The target is a cytochrome c domain-containing protein from Gammaproteobacteria. Its site is a mostly helical surface with exposed methionines and prolines, against which a 63-residue minibinder lays two helices. All structures and binding effects here come from computation, not from the laboratory.

Target sequence: MYNFRLVMMKKYVLAVFFVTTMSFSLSALSETSAGEGEAMYQALGCSSCHGKDGHSEDDNYPSLAGRSSDWIVQQLEAFQSGERENPVMSAMAPMSEGFERVIADYLSSLEL

Starting binder: DEKAMVAEMKAKMKELRKLYLRILKNLPNGEARKLALKAIQEIVQEHLKDFLKNMKPQAKDNL

The predicted pose of the binder on its target:
């Protein structure tokens, strides 16, 4: 009986410690994802229309820098599904399949 | 027509995405990967240039 209470308290302390440690790992992963987002944004051709830094120099293409990450993901998914249509983005959006969050997080981190 | 052009471009982009994934999986971070990804970027840019050239003058994207 008494040993169970002491053991349970130690397990709670260890569990809190593991949760805290996992939080640090999540932060490191997020930073890596942002770096991957920039590389994908460039290599997959997004910058040719939307600008190297997410600021378009062409009125035909919107600037994406600083837009909500969730909103960017929703737009990429909408183009991929056909819910939203644009000849250029409908053709290009499949390039981002599986990378929507990574690209969107990068763009969202950019200055307006 | 425009629908067929979009479908063809979409297929090309899907193939280039597969190549991009293979580069990331098989080349460690370094000079060789950087060069391979730059080659992908240049190929994408060439396809995009040809695609836009054959499209009618178009209104800007509605975001």
């Amino acid at each position: 009986m008494y040993n169970f209470r002491l053991v349970m308290m130690k397990k709670y302390v260890l569990a809190v410690f593991f949760v805290t440690t996992m939080s640090f790992s999540l932060s490191a992963l997020s930073e890596t994802s942002a770096g991957e987002g920039e590389a994908m944004y460039q290599a997959l051709g997004c910058s040719s229309c939307h600008g190297k830094d997410g600021h378009s120099e062409d009125d035909n293409y919107p600037s994406l820098a600083g837009r909500s990450s969730d909103w960017i993901v929703q737009q990429l998914e909408a183009f991929q599904s056909g819910e939203r249509e644009n000849p250029v983005m409908s053709a290009m959006a499949p390039m981002s399949e599986g990378f929507e969050r990574v690209i969107a997080d990068y763009l969202s981190s950019l200055e307006l | 027509d425009e629908k067929a052009m979009v479908a063809e471009m979409k297929a090309k982009m899907k193939e280039l995405r597969k190549l991009y994934l293979r580069i990331l999986k098989n080349l460690p971070n370094g000079e060789a990967r950087k060069l391979a990804l730059k080659a992908i970027q240049e190929i994408v840019q060439e396809h995009l240039k040809d695609f836009l050239k054959n499209m009618k003058p178009q209104a800007k994207d509605n975001l």

The first candidate is Glu42Gln/Gln45Glu/Met55Leu, and predicted binding moves upward from the start. All lie in binder helix 2. Leu55 covers target Pro87 as methionine did, position 45 trades a hydrogen bond to target Ser48 for a glancing contact, and position 42 stays off the target. These contacts do not explain the gain, but all three mutations carry forward into the running best.

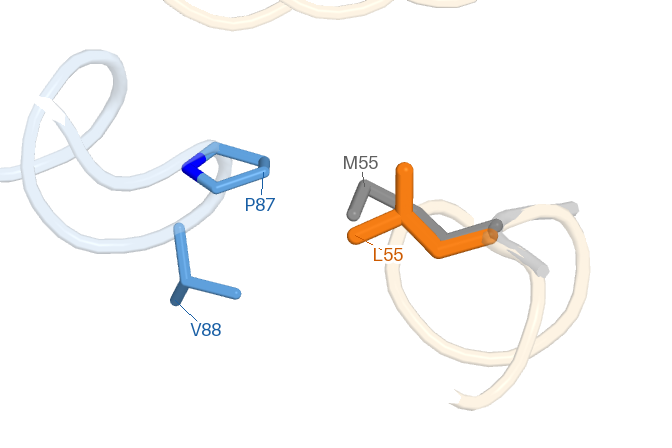
Met55Leu beside target Pro87 and Val88, with the old side chain gray, the new one orange and target residues blue. Throughout, dashed lines are the polar contacts of just the one model drawn; only those that persist from model to model count as bonds in the text.

With Glu2Met/Lys10Val/Arg17Ala, modelled binding drops sharply, and the binder has no reliable placement. In helix 1, Glu2 met target Pro87, Lys10 met target Pro94, and Arg17 lay along target Met95 and Glu97, hydrogen-bonding to the latter's backbone. Alanine cannot make that bond, though any of the mutations could contribute.

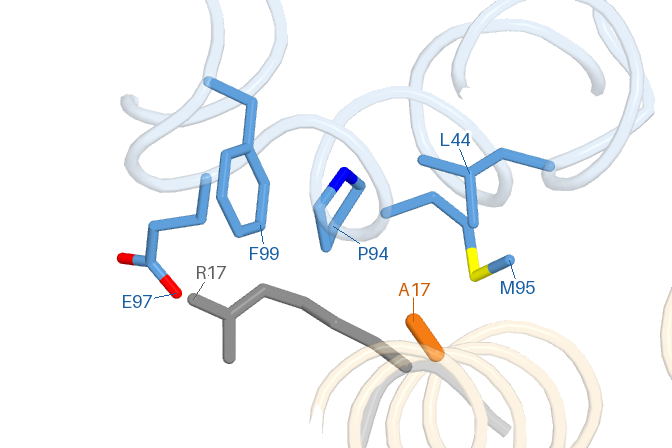
Arg17Ala, laid onto the earlier pose, near target Pro94, Met95 and Glu97.

Glu2Ile/Arg17Glu/Leu37Met signals a large likely loss of affinity, again without a dependable complex. Binder Leu37 only grazed target Ala43. Glutamate at 17 would bring a negative charge toward target Glu97, a plausible but unisolated cause.

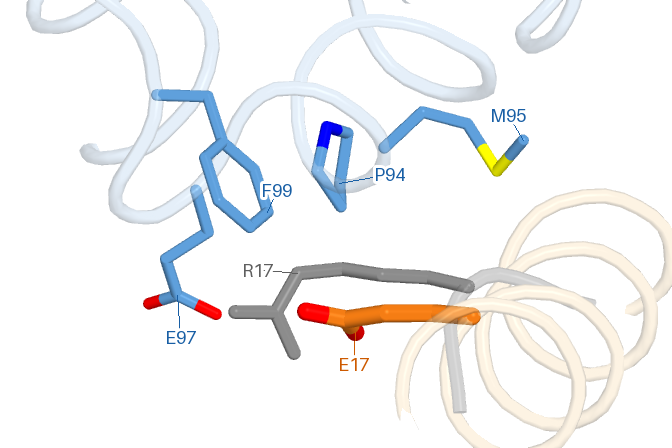
Arg17Glu, laid onto the earlier pose, near target Met95 and Glu97.

With Val44Phe/Leu48Asn/Ala59His, the binder is predicted to hold less firmly. In helix 2, Phe44 reaches target Gly45 and Met92, which valine merely brushed, but polar Asn48 gives up leucine's close contact with that methionine. Position 59 stays off the target. Losing the leucine may outweigh adding the ring.

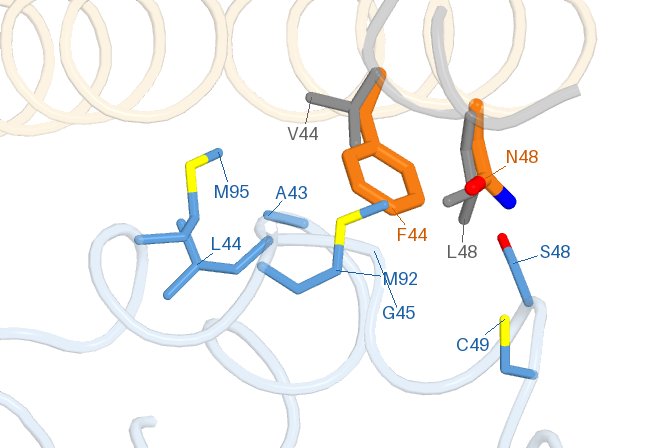
Val44Phe/Leu48Asn among target Gly45, Ser48, Cys49 and Met92.

Per the model, binding after Arg17Leu/Leu37Val/Glu45Trp falls far below the running best, and no clear pose emerges. Leucine cannot supply arginine's hydrogen bond, and tryptophan adds bulk near target Ser48. Their effects cannot be separated from that of Leu37Val.

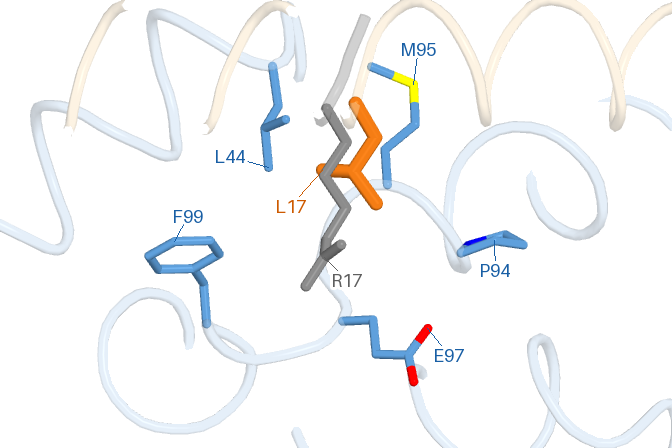
Arg17Leu near target Leu44, Met95, Glu97 and Phe99.

With Val6Ala, modelled binding drops. This helix 1 valine rested against target Pro87 and Ala91, whereas alanine only skims Ala91. Binder Glu2 loses the proline too, suggesting that valine helps seat this end of the helix.

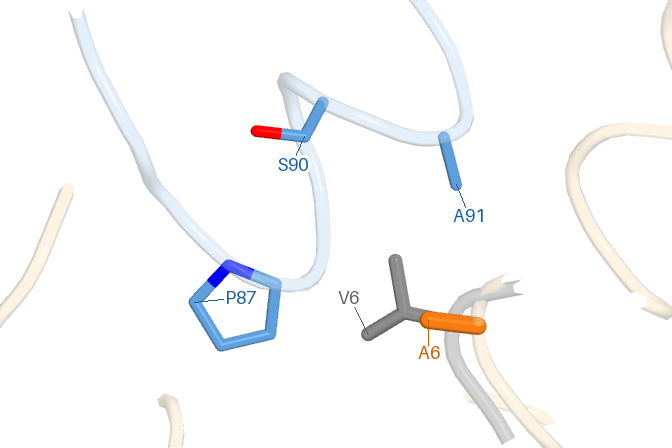
Val6Ala beside target Pro87, Ser90 and Ala91.

Lys14Arg probably leaves affinity unchanged. The helix 1 arginine keeps lysine's contact with target Pro94 and adds a salt bridge to target Glu97. Water competes for exposed charges, which may explain why the pair earns nothing. Lysine stays.

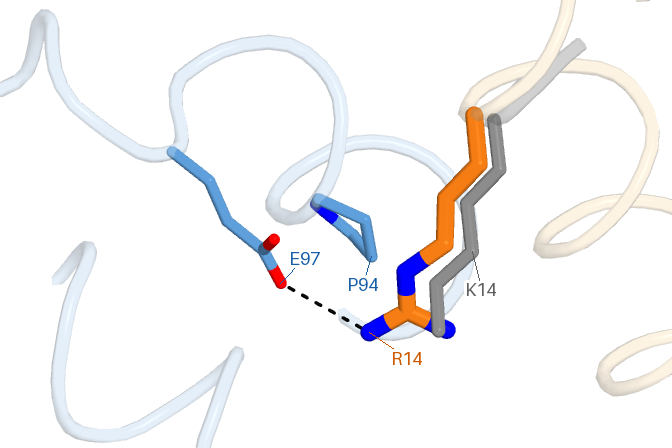
Lys14Arg with target Pro94 and Glu97.

With Phe51Glu, the binder is expected to hold far less firmly, and its position becomes uncertain. The helix 2 ring covered target Pro87, Val88 and Ala91. A carboxylate is probably costly to shield from water against that nonpolar patch.

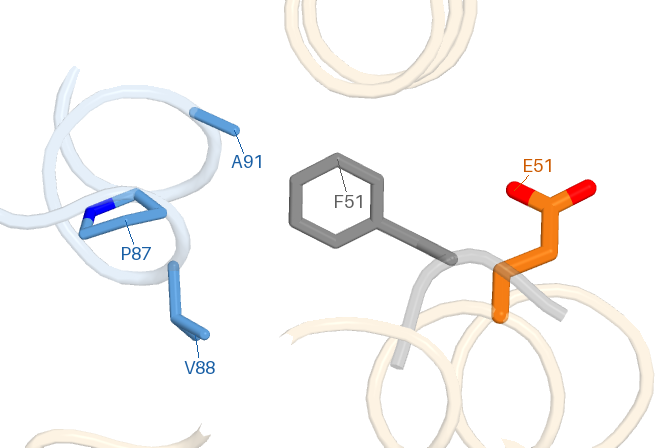
Phe51Glu near target Pro87, Val88 and Ala91.

Computed binding after Leu16Phe/Gln41Met/Leu55Gly moves steeply downward, leaving no trustworthy pose. Binder Leu16 grazed target Met95, Gln41 leaned on target Gln42 and Ala43, and Leu55 covered target Pro87. Glycine removes a side chain and tends to loosen helices, but it is only one suspect.

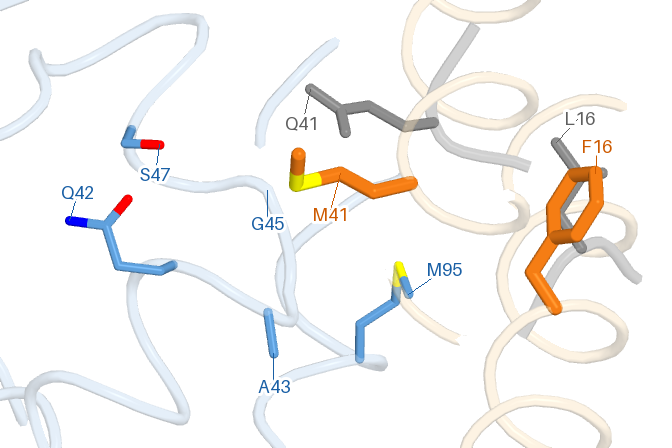
Gln41Met and Leu16Phe near target Gln42, Ala43 and Met95.

With Arg17Val alone, binding collapses in the model, and the placement is lost with it. Valine lacks both the reach along target Met95 and the donor for target Glu97's backbone. Alanine, glutamate and leucine also lack that donor, so arginine looks like an anchor.

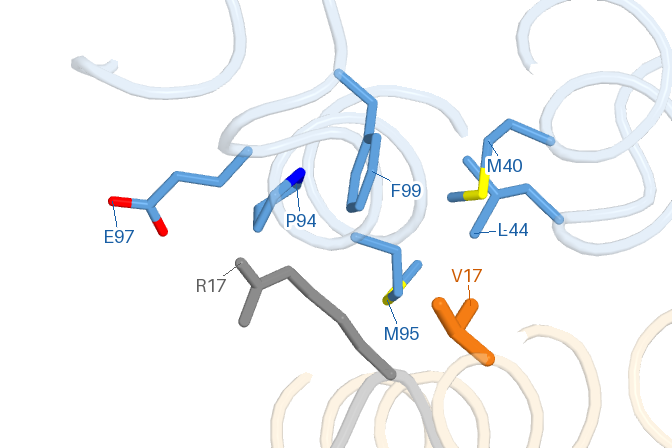
Arg17Val near target Met95, Glu97 and Phe99.

Met9Gln likely makes no real difference to affinity. Glutamine meets target Ala91 from helix 1 as methionine did, so similar length may be enough here. The running best keeps methionine.

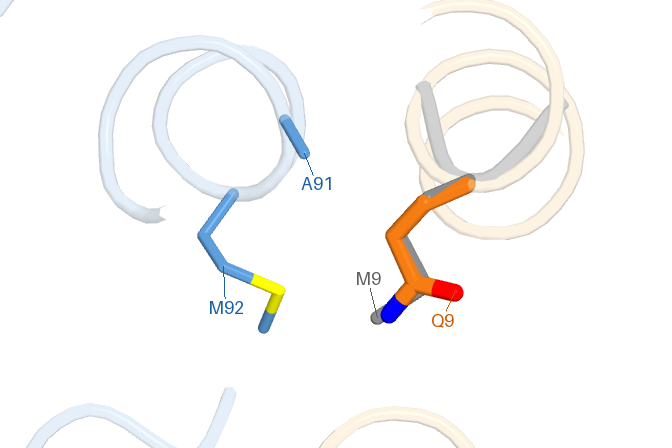
Met9Gln beside target Ala91 and Met92, with the old binder laid onto the new pose.

With Met13Lys/Leu16Thr/Leu37Tyr, the predicted hold is much weaker, and the complex is poorly defined. Binder Met13 nestled against target Met92 and Met95, while both leucines made marginal contacts. A charge between those methionines may be costly, though Lys13 is not tested alone.

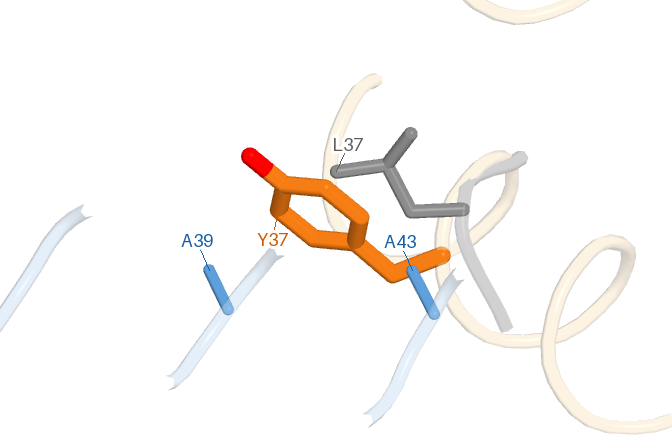
Leu37Tyr, laid onto the earlier pose, near target Ala39 and Ala43.

Per the model, binding after Val6Leu moves downward. Leucine meets target Ser90 and Ala91 but leaves Pro87; binder Glu2 also loses that proline, and binder Phe51 loses target Val88. Since smaller and larger replacements both fare worse, valine's size and shape appear to suit this spot.

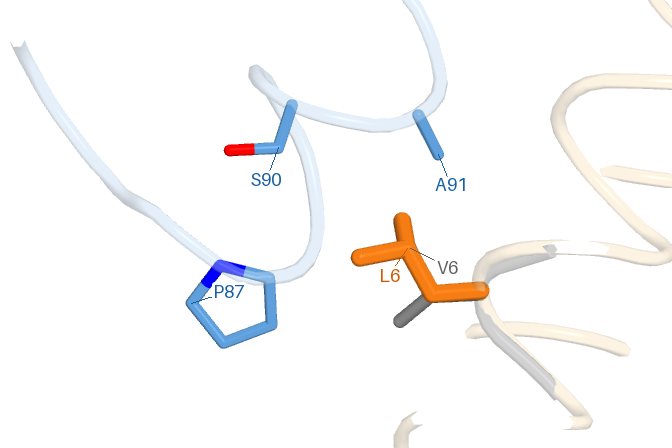
Val6Leu with target Pro87, Ser90 and Ala91, the old binder laid onto the new pose.

With Leu37Ile, modelled binding holds steady. Either isomer just brushes target Ala43 from helix 2, so branching probably matters little. Leucine is retained.

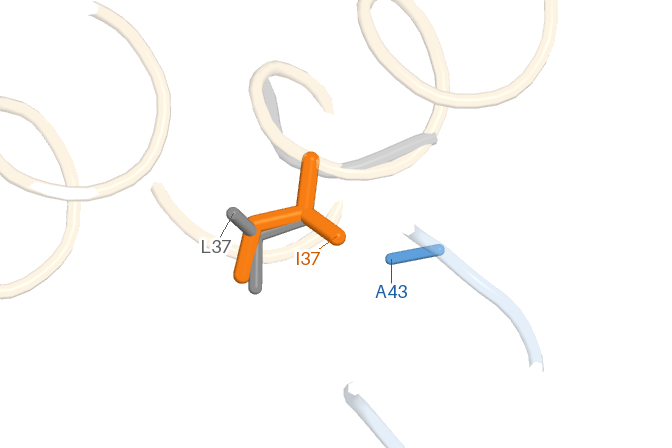
Leu37Ile beside target Ala43, with the old binder laid onto the new pose.

Val6Met/Met13Val/Arg17Ile points to a large predicted affinity loss, with no settled binding mode. It alters the binder's contacts with target Pro87, Met92, Met95 and Glu97 at once. Given the result with Val17, losing arginine could be sufficient.

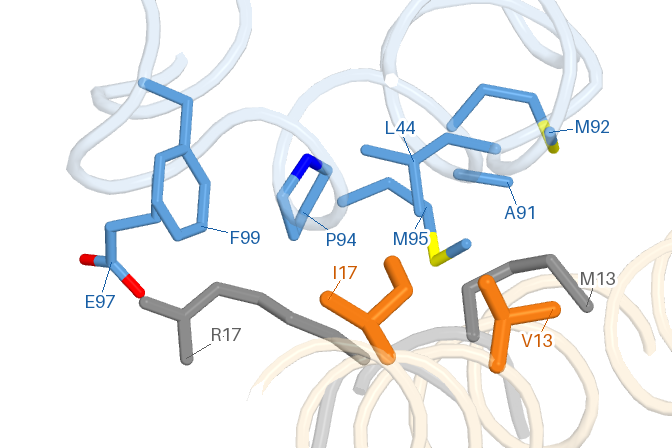
Arg17Ile and Met13Val, laid onto the earlier pose, near target Met92, Met95 and Glu97.

With Tyr20Leu, the binder is predicted to hold more firmly. This helix 1 tyrosine lay against target Met40, Ala43 and Leu44; leucine takes Met40 and Phe99. Binder Leu24 now reaches both, and binder Leu37 reaches Met40, so the smaller side chain may let its neighbors settle closer. This becomes the running best.

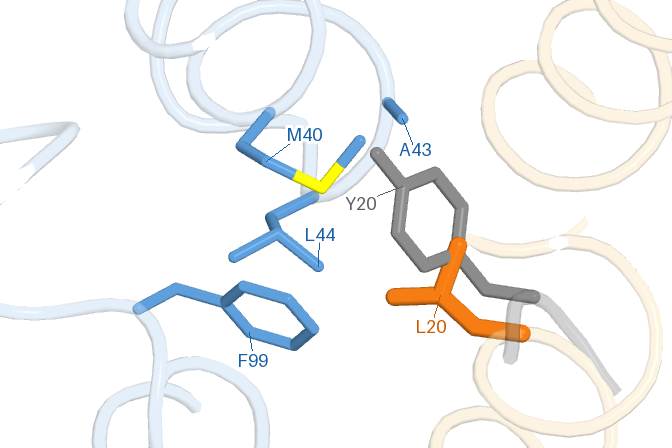
Tyr20Leu among target Met40, Ala43, Leu44 and Phe99.

Computed binding after Asp1Ser/Ile43Lys/Phe51His moves upward. Binder positions 1 and 43 stay clear of the target, while His51 exchanges phenylalanine's nonpolar contacts for a hydrogen bond to target Pro87's backbone. Unlike glutamate, histidine keeps a ring and can donate to a carbonyl. That may help, but the credit belongs to the whole set, which carries forward.

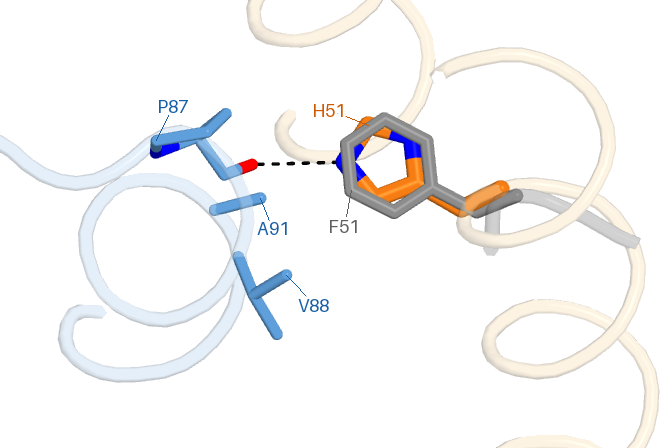
Phe51His with target Pro87, Val88 and Ala91.

With Glu8Asp/Lys14Arg/Ala36Gly, binding stays level, per the model. None of these binder positions maintains contact before or after, and this time Arg14 forms no salt bridge. The mutations are not kept.

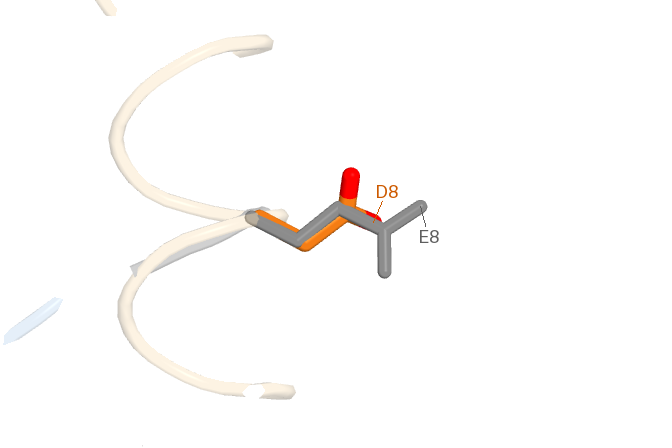
Glu8Asp, with no target residue close enough to be drawn.

Leu20Met/Val44Ile/Leu48Lys signals a large likely loss of affinity, despite added contacts. Binder Met20 and Ile44 both gain target Leu44, and Lys48 hydrogen-bonds to target Ser48 and the Gly45 backbone while still touching Met92. Binder Leu37, however, loses target Met40 and Ala43. Crowding or a partly buried charge could be responsible.

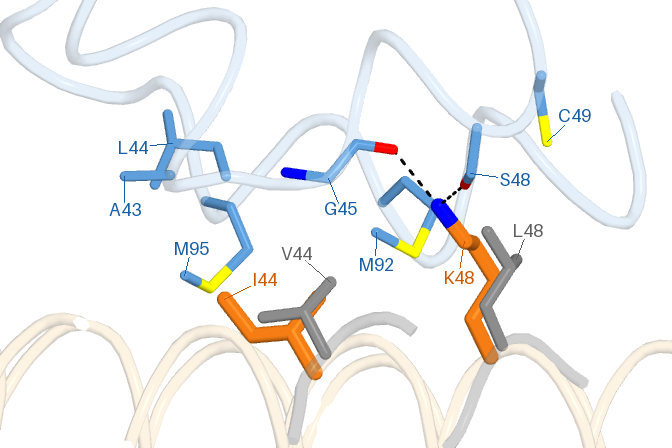
Leu48Lys and Val44Ile among target Leu44, Gly45, Ser48, Met92 and Met95.

The best design overall is Asp1Ser/Tyr20Leu/Glu42Gln/Ile43Lys/Gln45Glu/Phe51His/Met55Leu. It is predicted to bind far better than the start, with a confidently modelled interface.

Final binder: SEKAMVAEMKAKMKELRKLLLRILKNLPNGEARKLALKAIQQKVEEHLKDHLKNLKPQAKDNL

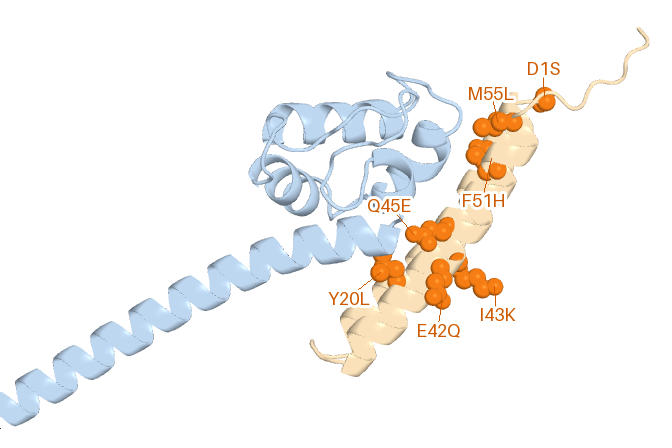
The final complex, with the target pale blue, the binder pale orange and side chains that differ from the start as orange spheres.

The predictions favor a largely nonpolar binder face with well-placed hydrogen bonds. Arg17 supplies length along target Met95 and a donor for target Glu97's backbone. Leucine suits position 20, joining binder Leu21, Leu24 and Leu37 over target Met40 and Phe99. Binder Met13, Val44 and Leu48 cover target Met92 and Met95. Around target Pro87, the preferred binder residues are a compact Val6, a ring at 51, with histidine in the best design, and Leu55. Binder Glu45 hydrogen-bonds to target Ser48 in the final model.

The predictions argue against replacing Arg17, resizing Val6 or putting a negative charge at 51. Less certainly, since those mutations came in groups, they discourage polar or charged side chains at 13 and 48. An added salt bridge or hydrogen bond does not by itself promise better predicted binding.